Scientist: The target is a DNA-binding helix-turn-helix domain protein from an unclassified Candidatus Omnitrophota bacterium. The site is mostly helical, with exposed hydrophobic side chains among charged ones, and the binder is a nanobody.

The target sequence: MDIANSFITIQKGEIYKSVIGDIEKALIEKALEYTSGNQITAARLLGINRNTIRSKIKKLNIDVNRFK

The starting nanobody: EVQLLESGGGLVQAGDSLRLSCAASGRTSDIHLMGWFRQAPGKEREFVAAITLKTGRTYYADSVKGRFTISRDNAKNTVYLQMNSLKPEDTAIYYCAALDISVDIERGRVVLKNYWGQGTQVTVSS

Predicted complex (target, then binder):
């Protein structure tokens, strides 16, 4: 495992979960920013389906209206 | 392209303090996180600390909590690692890292990319 190349390969435990959650939120927000809040198009940019992005938006408490 | 330039390493005694700096240059607008990893001789590179550039949220490895503080100066695109109460086991090459999150318009996808500095040596003698 090449931990030198990625923040994603941070040590396990609570800090790993917290950092991964932050990166995941940033990915979704970047996609929503680019698509002006269009969740279907944002899901395509991220390579996930419509239900997955909807669930993640809710879980991560992302305000989609901030991107419209 | 992002370039990272570390500074501030050196030789110190146990109990001393040292401050590392990492300046980012080039296309920096999509950098989400910056932080520090370290690699001691014969060991794998390990996470030390990170900070989100937009929100200032910080993350620390358990081994450095309470002794190290990461901070940012967004006007200079620079992060700092204040290292207090240094121990011989903190001896390592310290690498700055940056995580870029951007959109590849031609491919229609979000892209994650890591950037690394060349490293700066920190040596803590007993």

How do they fit together?

Colleague: The structures, and whether a change helps, hurts or preserves binding, are all computed rather than measured. Numbering runs sequentially along each chain, with no antibody scheme. CDR3 stretches from target Phe7 across Ile23 and Leu27 to Tyr34 and Leu45. CDR1 and CDR2 sit near target Asp22, and binder Asp30 forms a salt bridge with target Lys30.

Scientist: Is a design with R57Y in CDR2 and A97L, L99H and I105P in CDR3 worth pursuing?

Colleague: No, it is predicted to bind worse than the start. Binder Ala97 and Leu99 lie against target Phe7, Arg57 hydrogen-bonds to target Ser18, and Ile105 touches target Tyr34. The variant has no reliable pose. Crowding Phe7 or putting polar histidine beside it may hurt, but the four effects can't be separated.

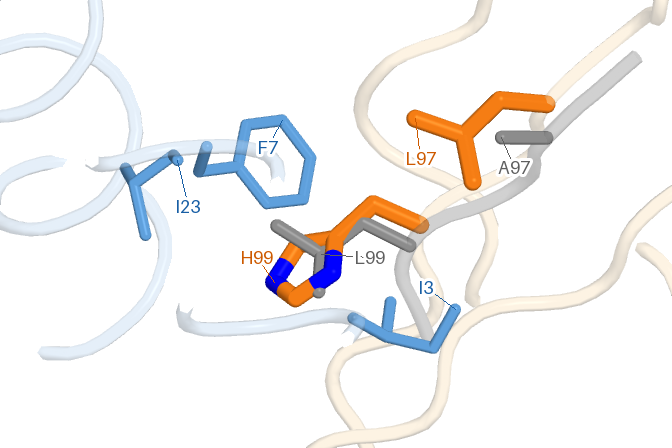
L99H and A97L near target Ile3, Phe7 and Ile23, with old side chains gray, new ones orange and target residues blue. Only one of the repeated predictions is pictured each time, with dashes for its possible hydrogen bonds; only those that persist from model to model count as bonds in the text.

Scientist: How do L33Y, T52L, L99I and G108N, spread over all three CDRs, change binding?

Colleague: They erode predicted binding, and the placement becomes uncertain. Binder Thr52 and Gly108 only graze the target, whereas Leu33 and Leu99 both cover target Phe7. Larger tyrosine and differently branched isoleucine may fit that patch poorly. The start remains the current lead.

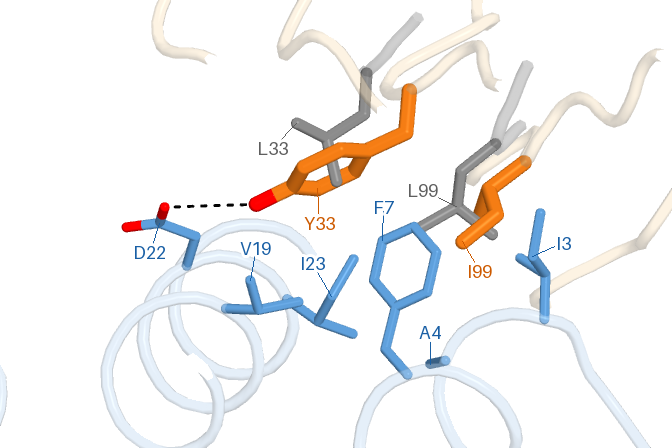
L33Y and L99I near target Phe7, Val19, Asp22 and Ile23.

Scientist: Is T52E with L99K, R109Y and L112F an upgrade or a downgrade?

Colleague: A predicted downgrade, again without a dependable pose. Binder Leu99 covers target Phe7 and Ile23, and Leu112 meets target Leu27. Lysine would bring charge into that hydrophobic area, and Glu52 could repel target Asp22. Both are plausible causes.

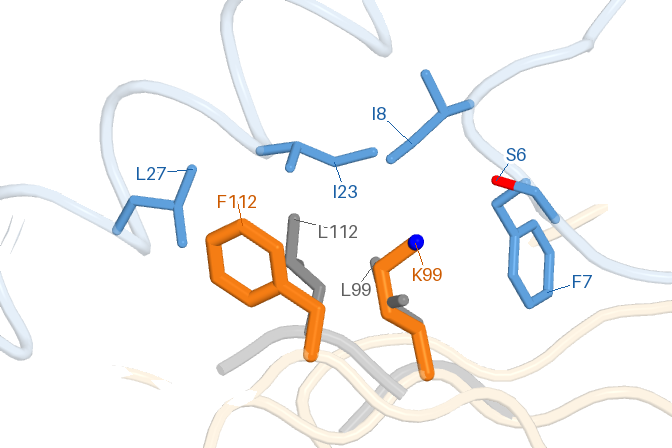
L99K and L112F, laid onto the earlier design's pose, near target Phe7, Ile23 and Leu27.

Scientist: True or false: H32F with L33M, both in CDR1, would outperform the start.

Colleague: True, in the predictions, and it becomes the current lead. Binder His32 hydrogen-bonds to target Asp22 and touches Ala26. Phe32 gives up the bond but lies against Asp22, Ile23 and Ala26, while Met33 keeps the contact with target Phe7. Binder Arg57 and Tyr59 take over the polar bonding to Asp22. The pair probably helps by covering more of the helix while leaving that acid with partners.

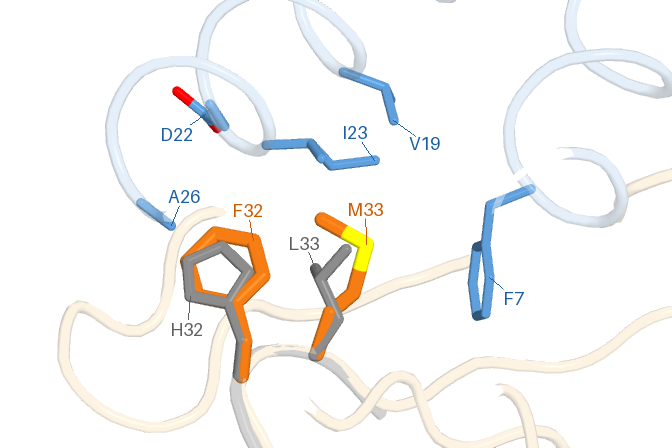
H32F and L33M near target Phe7, Asp22, Ile23 and Ala26.

Scientist: Does F32L with S102Q, L112K and N114K lose or gain affinity?

Colleague: It loses a great deal of predicted affinity, and no pose is convincing. In the current lead, binder Leu112 touches target Ala4 and Leu27, and Asn114 touches target Ile3 and Phe7. Two lysines likely suit these nonpolar neighbours badly, and removing the Phe32 ring may add to the cost.

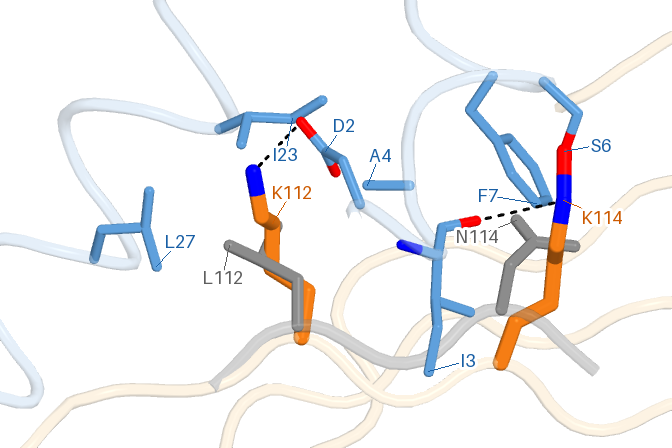
L112K and N114K near target Ile3, Ala4, Phe7 and Leu27.

Scientist: If we introduce R57K and I105D, should we expect improvement?

Colleague: Yes, improvement is expected, and both carry forward. Binder Lys57 keeps arginine's salt bridge to target Asp22. Ile105 only brushes target Tyr34, whereas Asp105 hydrogen-bonds to it. A carboxylate suits a tyrosine hydroxyl, though either substitution could supply the gain.

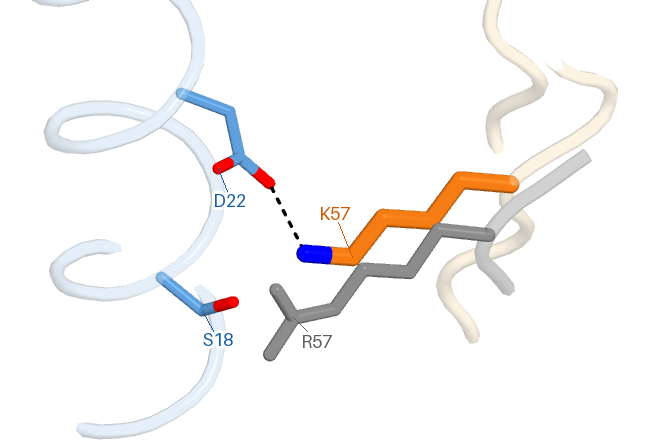
R57K near target Ser18 and Asp22.

Scientist: Is F32I with D105M worth pursuing?

Colleague: No, predicted binding is weaker. Of the target residues under binder Phe32, Ile32 reaches only Ala26, losing Asp22 and Ile23, presumably because it is shorter. Met105 swaps the hydrogen bond to target Tyr34 for packing. Binder Lys54 also ends up near target Arg66, a like charge.

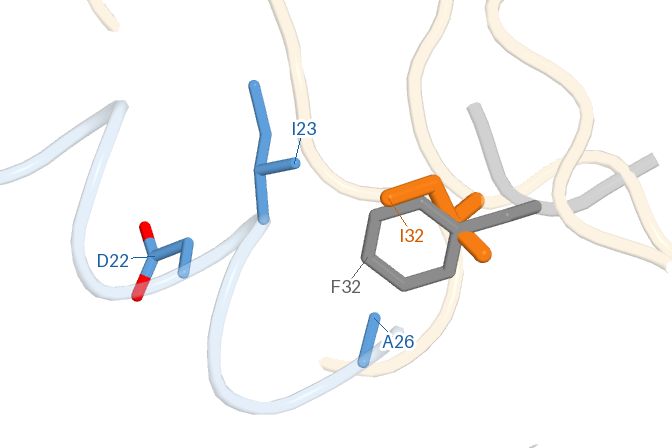
F32I near target Asp22, Ile23 and Ala26.

Scientist: What do D105I and L112M do to binding?

Colleague: They leave predicted binding about as is, so the current lead stays. Binder Ile105 rests against target Tyr34, and Met112 keeps target Leu27 but loses Ile23. Binder Lys54 again approaches target Arg66. The tie suggests the Tyr34 hydrogen bond is dispensable, making the lost ring the likelier problem in the previous design.

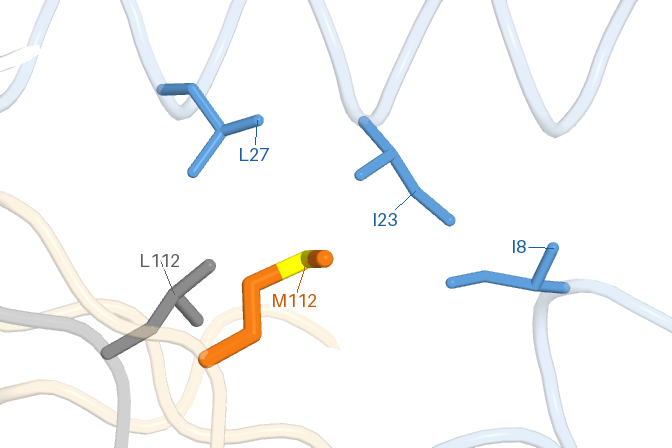
L112M near target Ile8, Ile23 and Leu27.

Scientist: Upgrade or downgrade for K57E with Y59A, in CDR2?

Colleague: A large predicted downgrade, with no trustworthy pose. Binder Lys57 and Tyr59 both bond to target Asp22, and the tyrosine ring covers target Ser18 and Val19. Glutamate would set acid against acid, while alanine supplies neither ring nor hydroxyl.

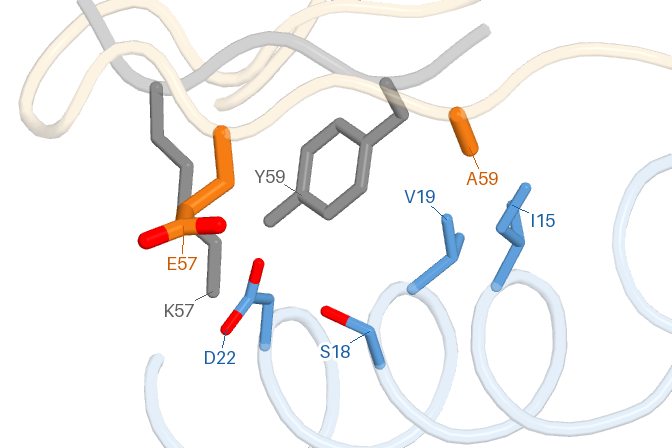
Y59A and K57E near target Ile15, Ser18, Val19 and Asp22.

Scientist: True or false: G108F with N114D would beat the current lead.

Colleague: True, it is predicted to, and it takes over. Binder Gly108 hardly reaches the target, but Phe108 lies against target Thr41, Arg44 and Leu45. Asn114 has no stable contact by now, and Asp114 touches target Ala4. The ring plausibly helps by covering unused surface, though its share isn't isolated.

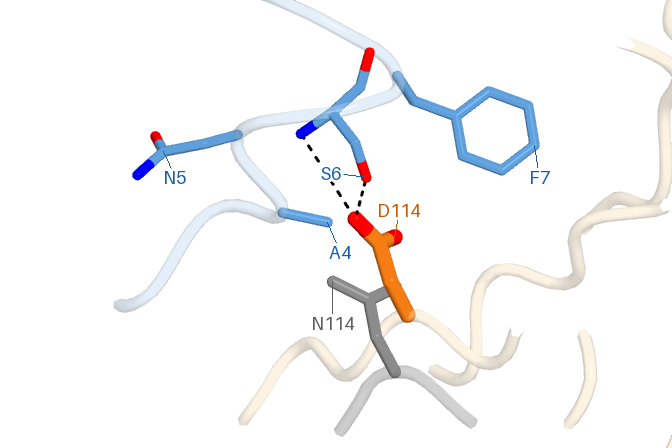
N114D near target Ala4, Asn5, Ser6 and Phe7.

Scientist: Does Y59G with V110S lose or gain affinity?

Colleague: Predicted affinity falls sharply, and the pose is unresolved. Glycine removes binder Tyr59's packing and its bond to target Asp22. Binder Val110 nestles among target Ala31, Leu45 and Leu46, with a backbone-to-backbone hydrogen bond to Leu45. Serine is probably too small and polar for that spot.

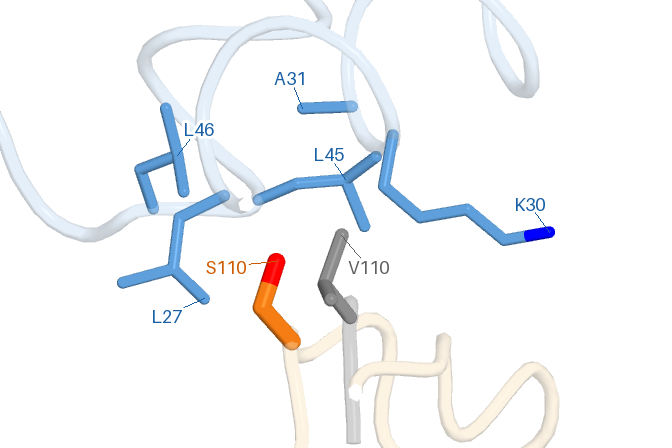
V110S near target Leu27, Ala31, Leu45 and Leu46.

Scientist: Should we expect improvement from G35R in CDR1 with L99P?

Colleague: No, expect a steep decline. Binder Pro99 loses leucine's contacts with target Phe7 and Ile23, and Arg35 merely grazes target Ile8. The pose shifts, and binder Met33 and Phe37 also leave Phe7. A bulky charge and a backbone-restricting proline seem to break up the cluster around that ring.

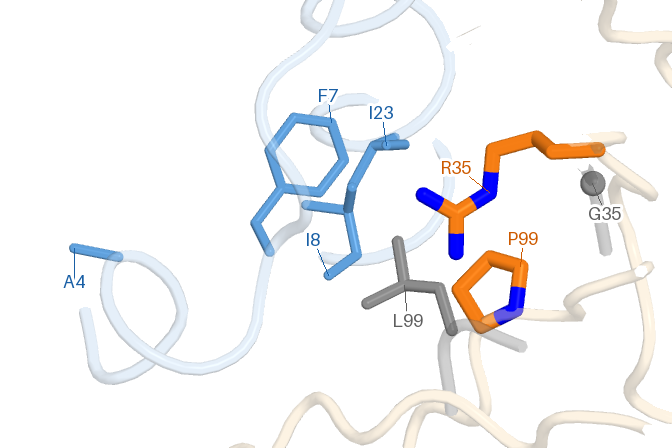
L99P and G35R near target Phe7, Ile8 and Ile23.

Scientist: Is the combination of D30N, M33F, V103A and V110I worth pursuing?

Colleague: No, it is predicted to bind far worse. Binder Asn30 reduces the salt bridge with target Lys30 to a hydrogen bond, and Ala103 loses contact with that lysine. Phe33 and Ile110 touch more target residues than their predecessors, yet binder Arg109 loses its bond to the backbone of target Arg44. Extra bulk may displace neighbours, so more contact needn't mean a better fit.

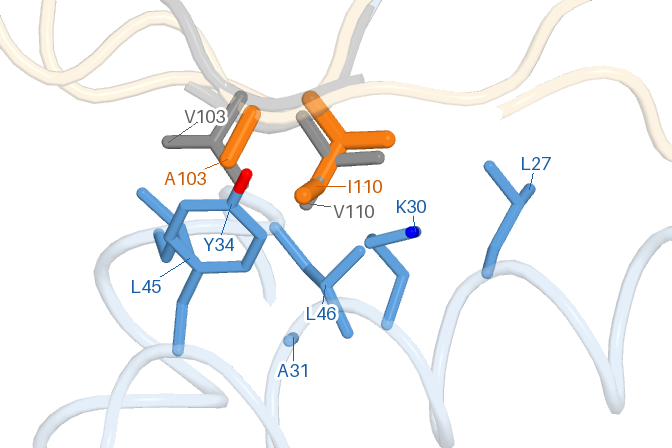
V110I and V103A near target Lys30, Ala31, Tyr34, Leu45 and Leu46.

Scientist: How do A97I and V111L, in CDR3, change binding?

Colleague: They weaken it in the model. Binder Ala97 sits against target Phe7, yet the larger Ile97 scarcely touches it. Position 111 has no lasting contact either way. Binder Phe32 loses target Asp22 and Leu112 loses target Leu27, suggesting that added bulk disturbs the seating.

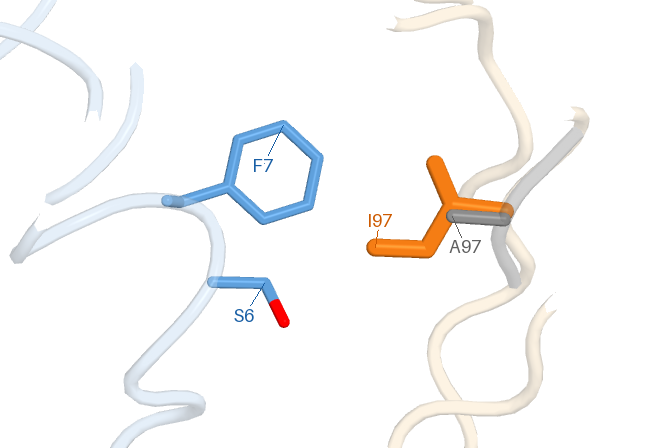
A97I near target Ser6 and Phe7.

Scientist: Is A50S in CDR2 with D100E in CDR3 an upgrade or a downgrade?

Colleague: A predicted upgrade, and the new current lead. Binder Ser50 trades alanine's contact with target Phe7 for a faint one with Gln11, and neither acid at 100 holds the target, so the direct contacts don't explain it. The benefit may be indirect: binder Phe47 gains target Ile15, Leu112 gains target Ile23, and Asp114 hydrogen-bonds to the backbone of Phe7.

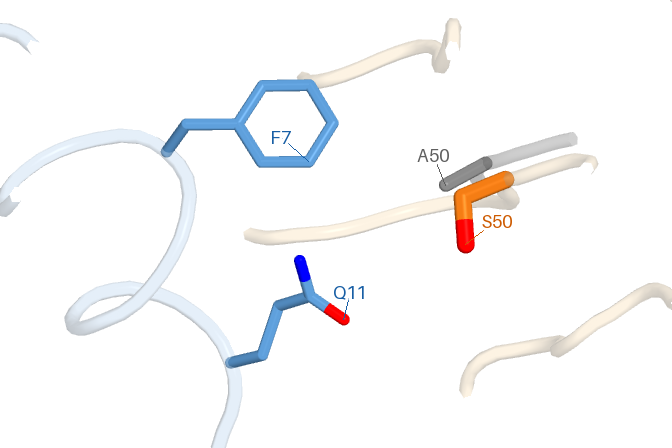
A50S near target Phe7 and Gln11.

Scientist: True or false: V110I with D114S would outperform the current lead.

Colleague: False, it is predicted to underperform. Binder Ile110 keeps valine's contacts and adds target Lys30, but Ser114 loses the bond to the backbone of target Phe7. Binder Trp116 leaves target Ile10, and Arg109 loses its bond to target Arg44. That last loss accompanies both Ile110 designs, hinting that valine fits better.

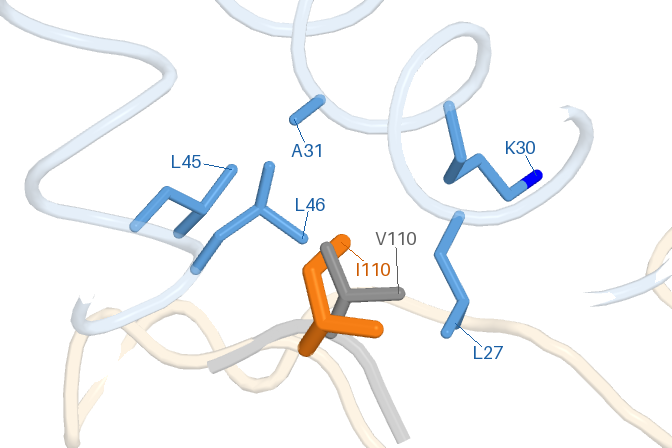
V110I near target Lys30, Ala31, Leu45 and Leu46.

Scientist: Does L112A with D114G lose or gain affinity?

Colleague: It loses predicted affinity. Binder Ala112 touches target Ile3 in place of Ile23 and Leu27, and Gly114 only skims target Ser6, without the bond to Phe7. Binder Val110 picks up Leu27, but that apparently doesn't compensate for two shortened side chains.

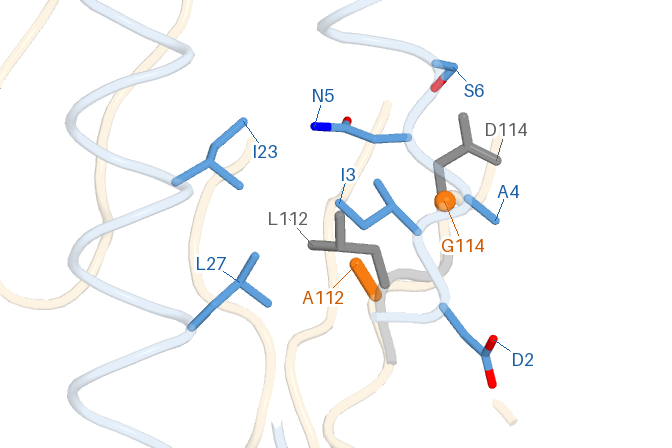
L112A and D114G near target Ile3, Ser6, Ile23 and Leu27.

Scientist: If we introduce T52I, S102R, L112I and K113Y, should we expect improvement?

Colleague: Yes, better binding is expected, and all four are kept. Binder Ile52 rests against target Asp22, where threonine has no steady contact. Ile112 keeps target Leu27 but loses Ile23, and Val110 gains Leu27. Arg102, like serine, just grazes target Lys30, and position 113 has no stable contact. The added packing may help, but other contacts are lost, so the cause is unclear.

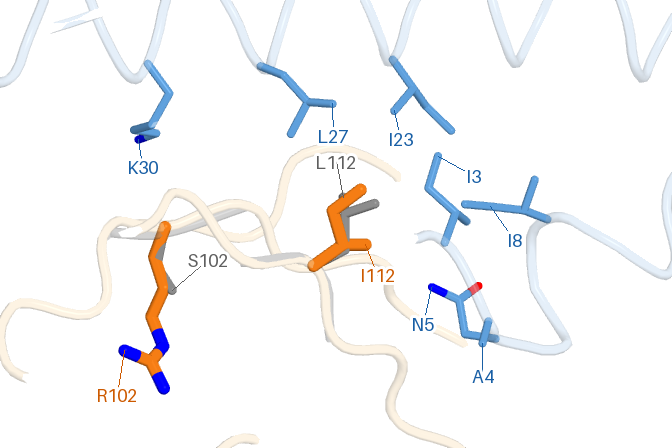
L112I and S102R near target Ile23, Leu27 and Lys30.

Scientist: Which design is best overall?

Colleague: That one, with far better predicted binding than the start and a confidently modelled interface. It carries H32F, L33M, A50S, T52I, R57K, D100E, S102R, I105D, G108F, L112I, K113Y and N114D.

Its sequence: EVQLLESGGGLVQAGDSLRLSCAASGRTSDIFMMGWFRQAPGKEREFVASIILKTGKTYYADSVKGRFTISRDNAKNTVYLQMNSLKPEDTAIYYCAALEIRVDDERFRVVIYDYWGQGTQVTVSS

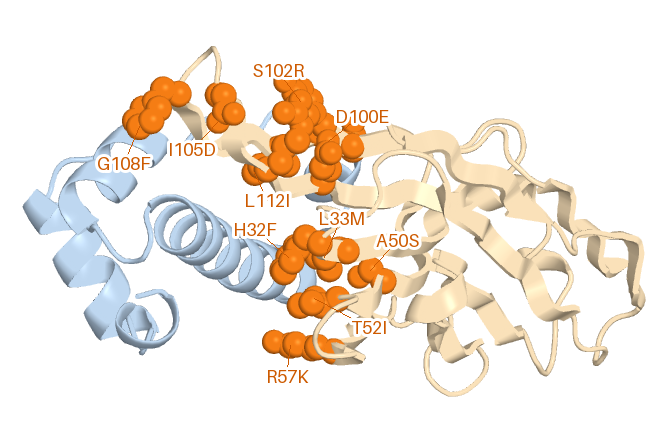
The final complex, with the target pale blue, the binder pale orange and side chains that differ from the start as orange spheres.

Scientist: So what does this target want from a binder?

Colleague: The predictions favor a close hydrophobic fit with a few polar anchors, though the substitutions come in groups, so each preference is an inference. Target Phe7 is surrounded by binder Met33, Phe37, Trp116, a small Ala97 and Leu99; every design replacing that leucine fares worse. The helix bearing target Asp22 suits an aromatic ring at binder 32, a positive charge at 57 and tyrosine at 59.

Target Leu27 and Leu45 favor valine at binder 110, a medium-sized nonpolar side chain at 112 and a ring at 108. Aspartates at binder 30 and 114 pair with target Lys30 and the backbone of Phe7, while position 105 appears more tolerant.

The predictions argue against charge at binder 99 or 112, acids facing target Asp22, extra bulk at binder 35, 97 or 110, and trimming 59, 110 or 112 to a small side chain.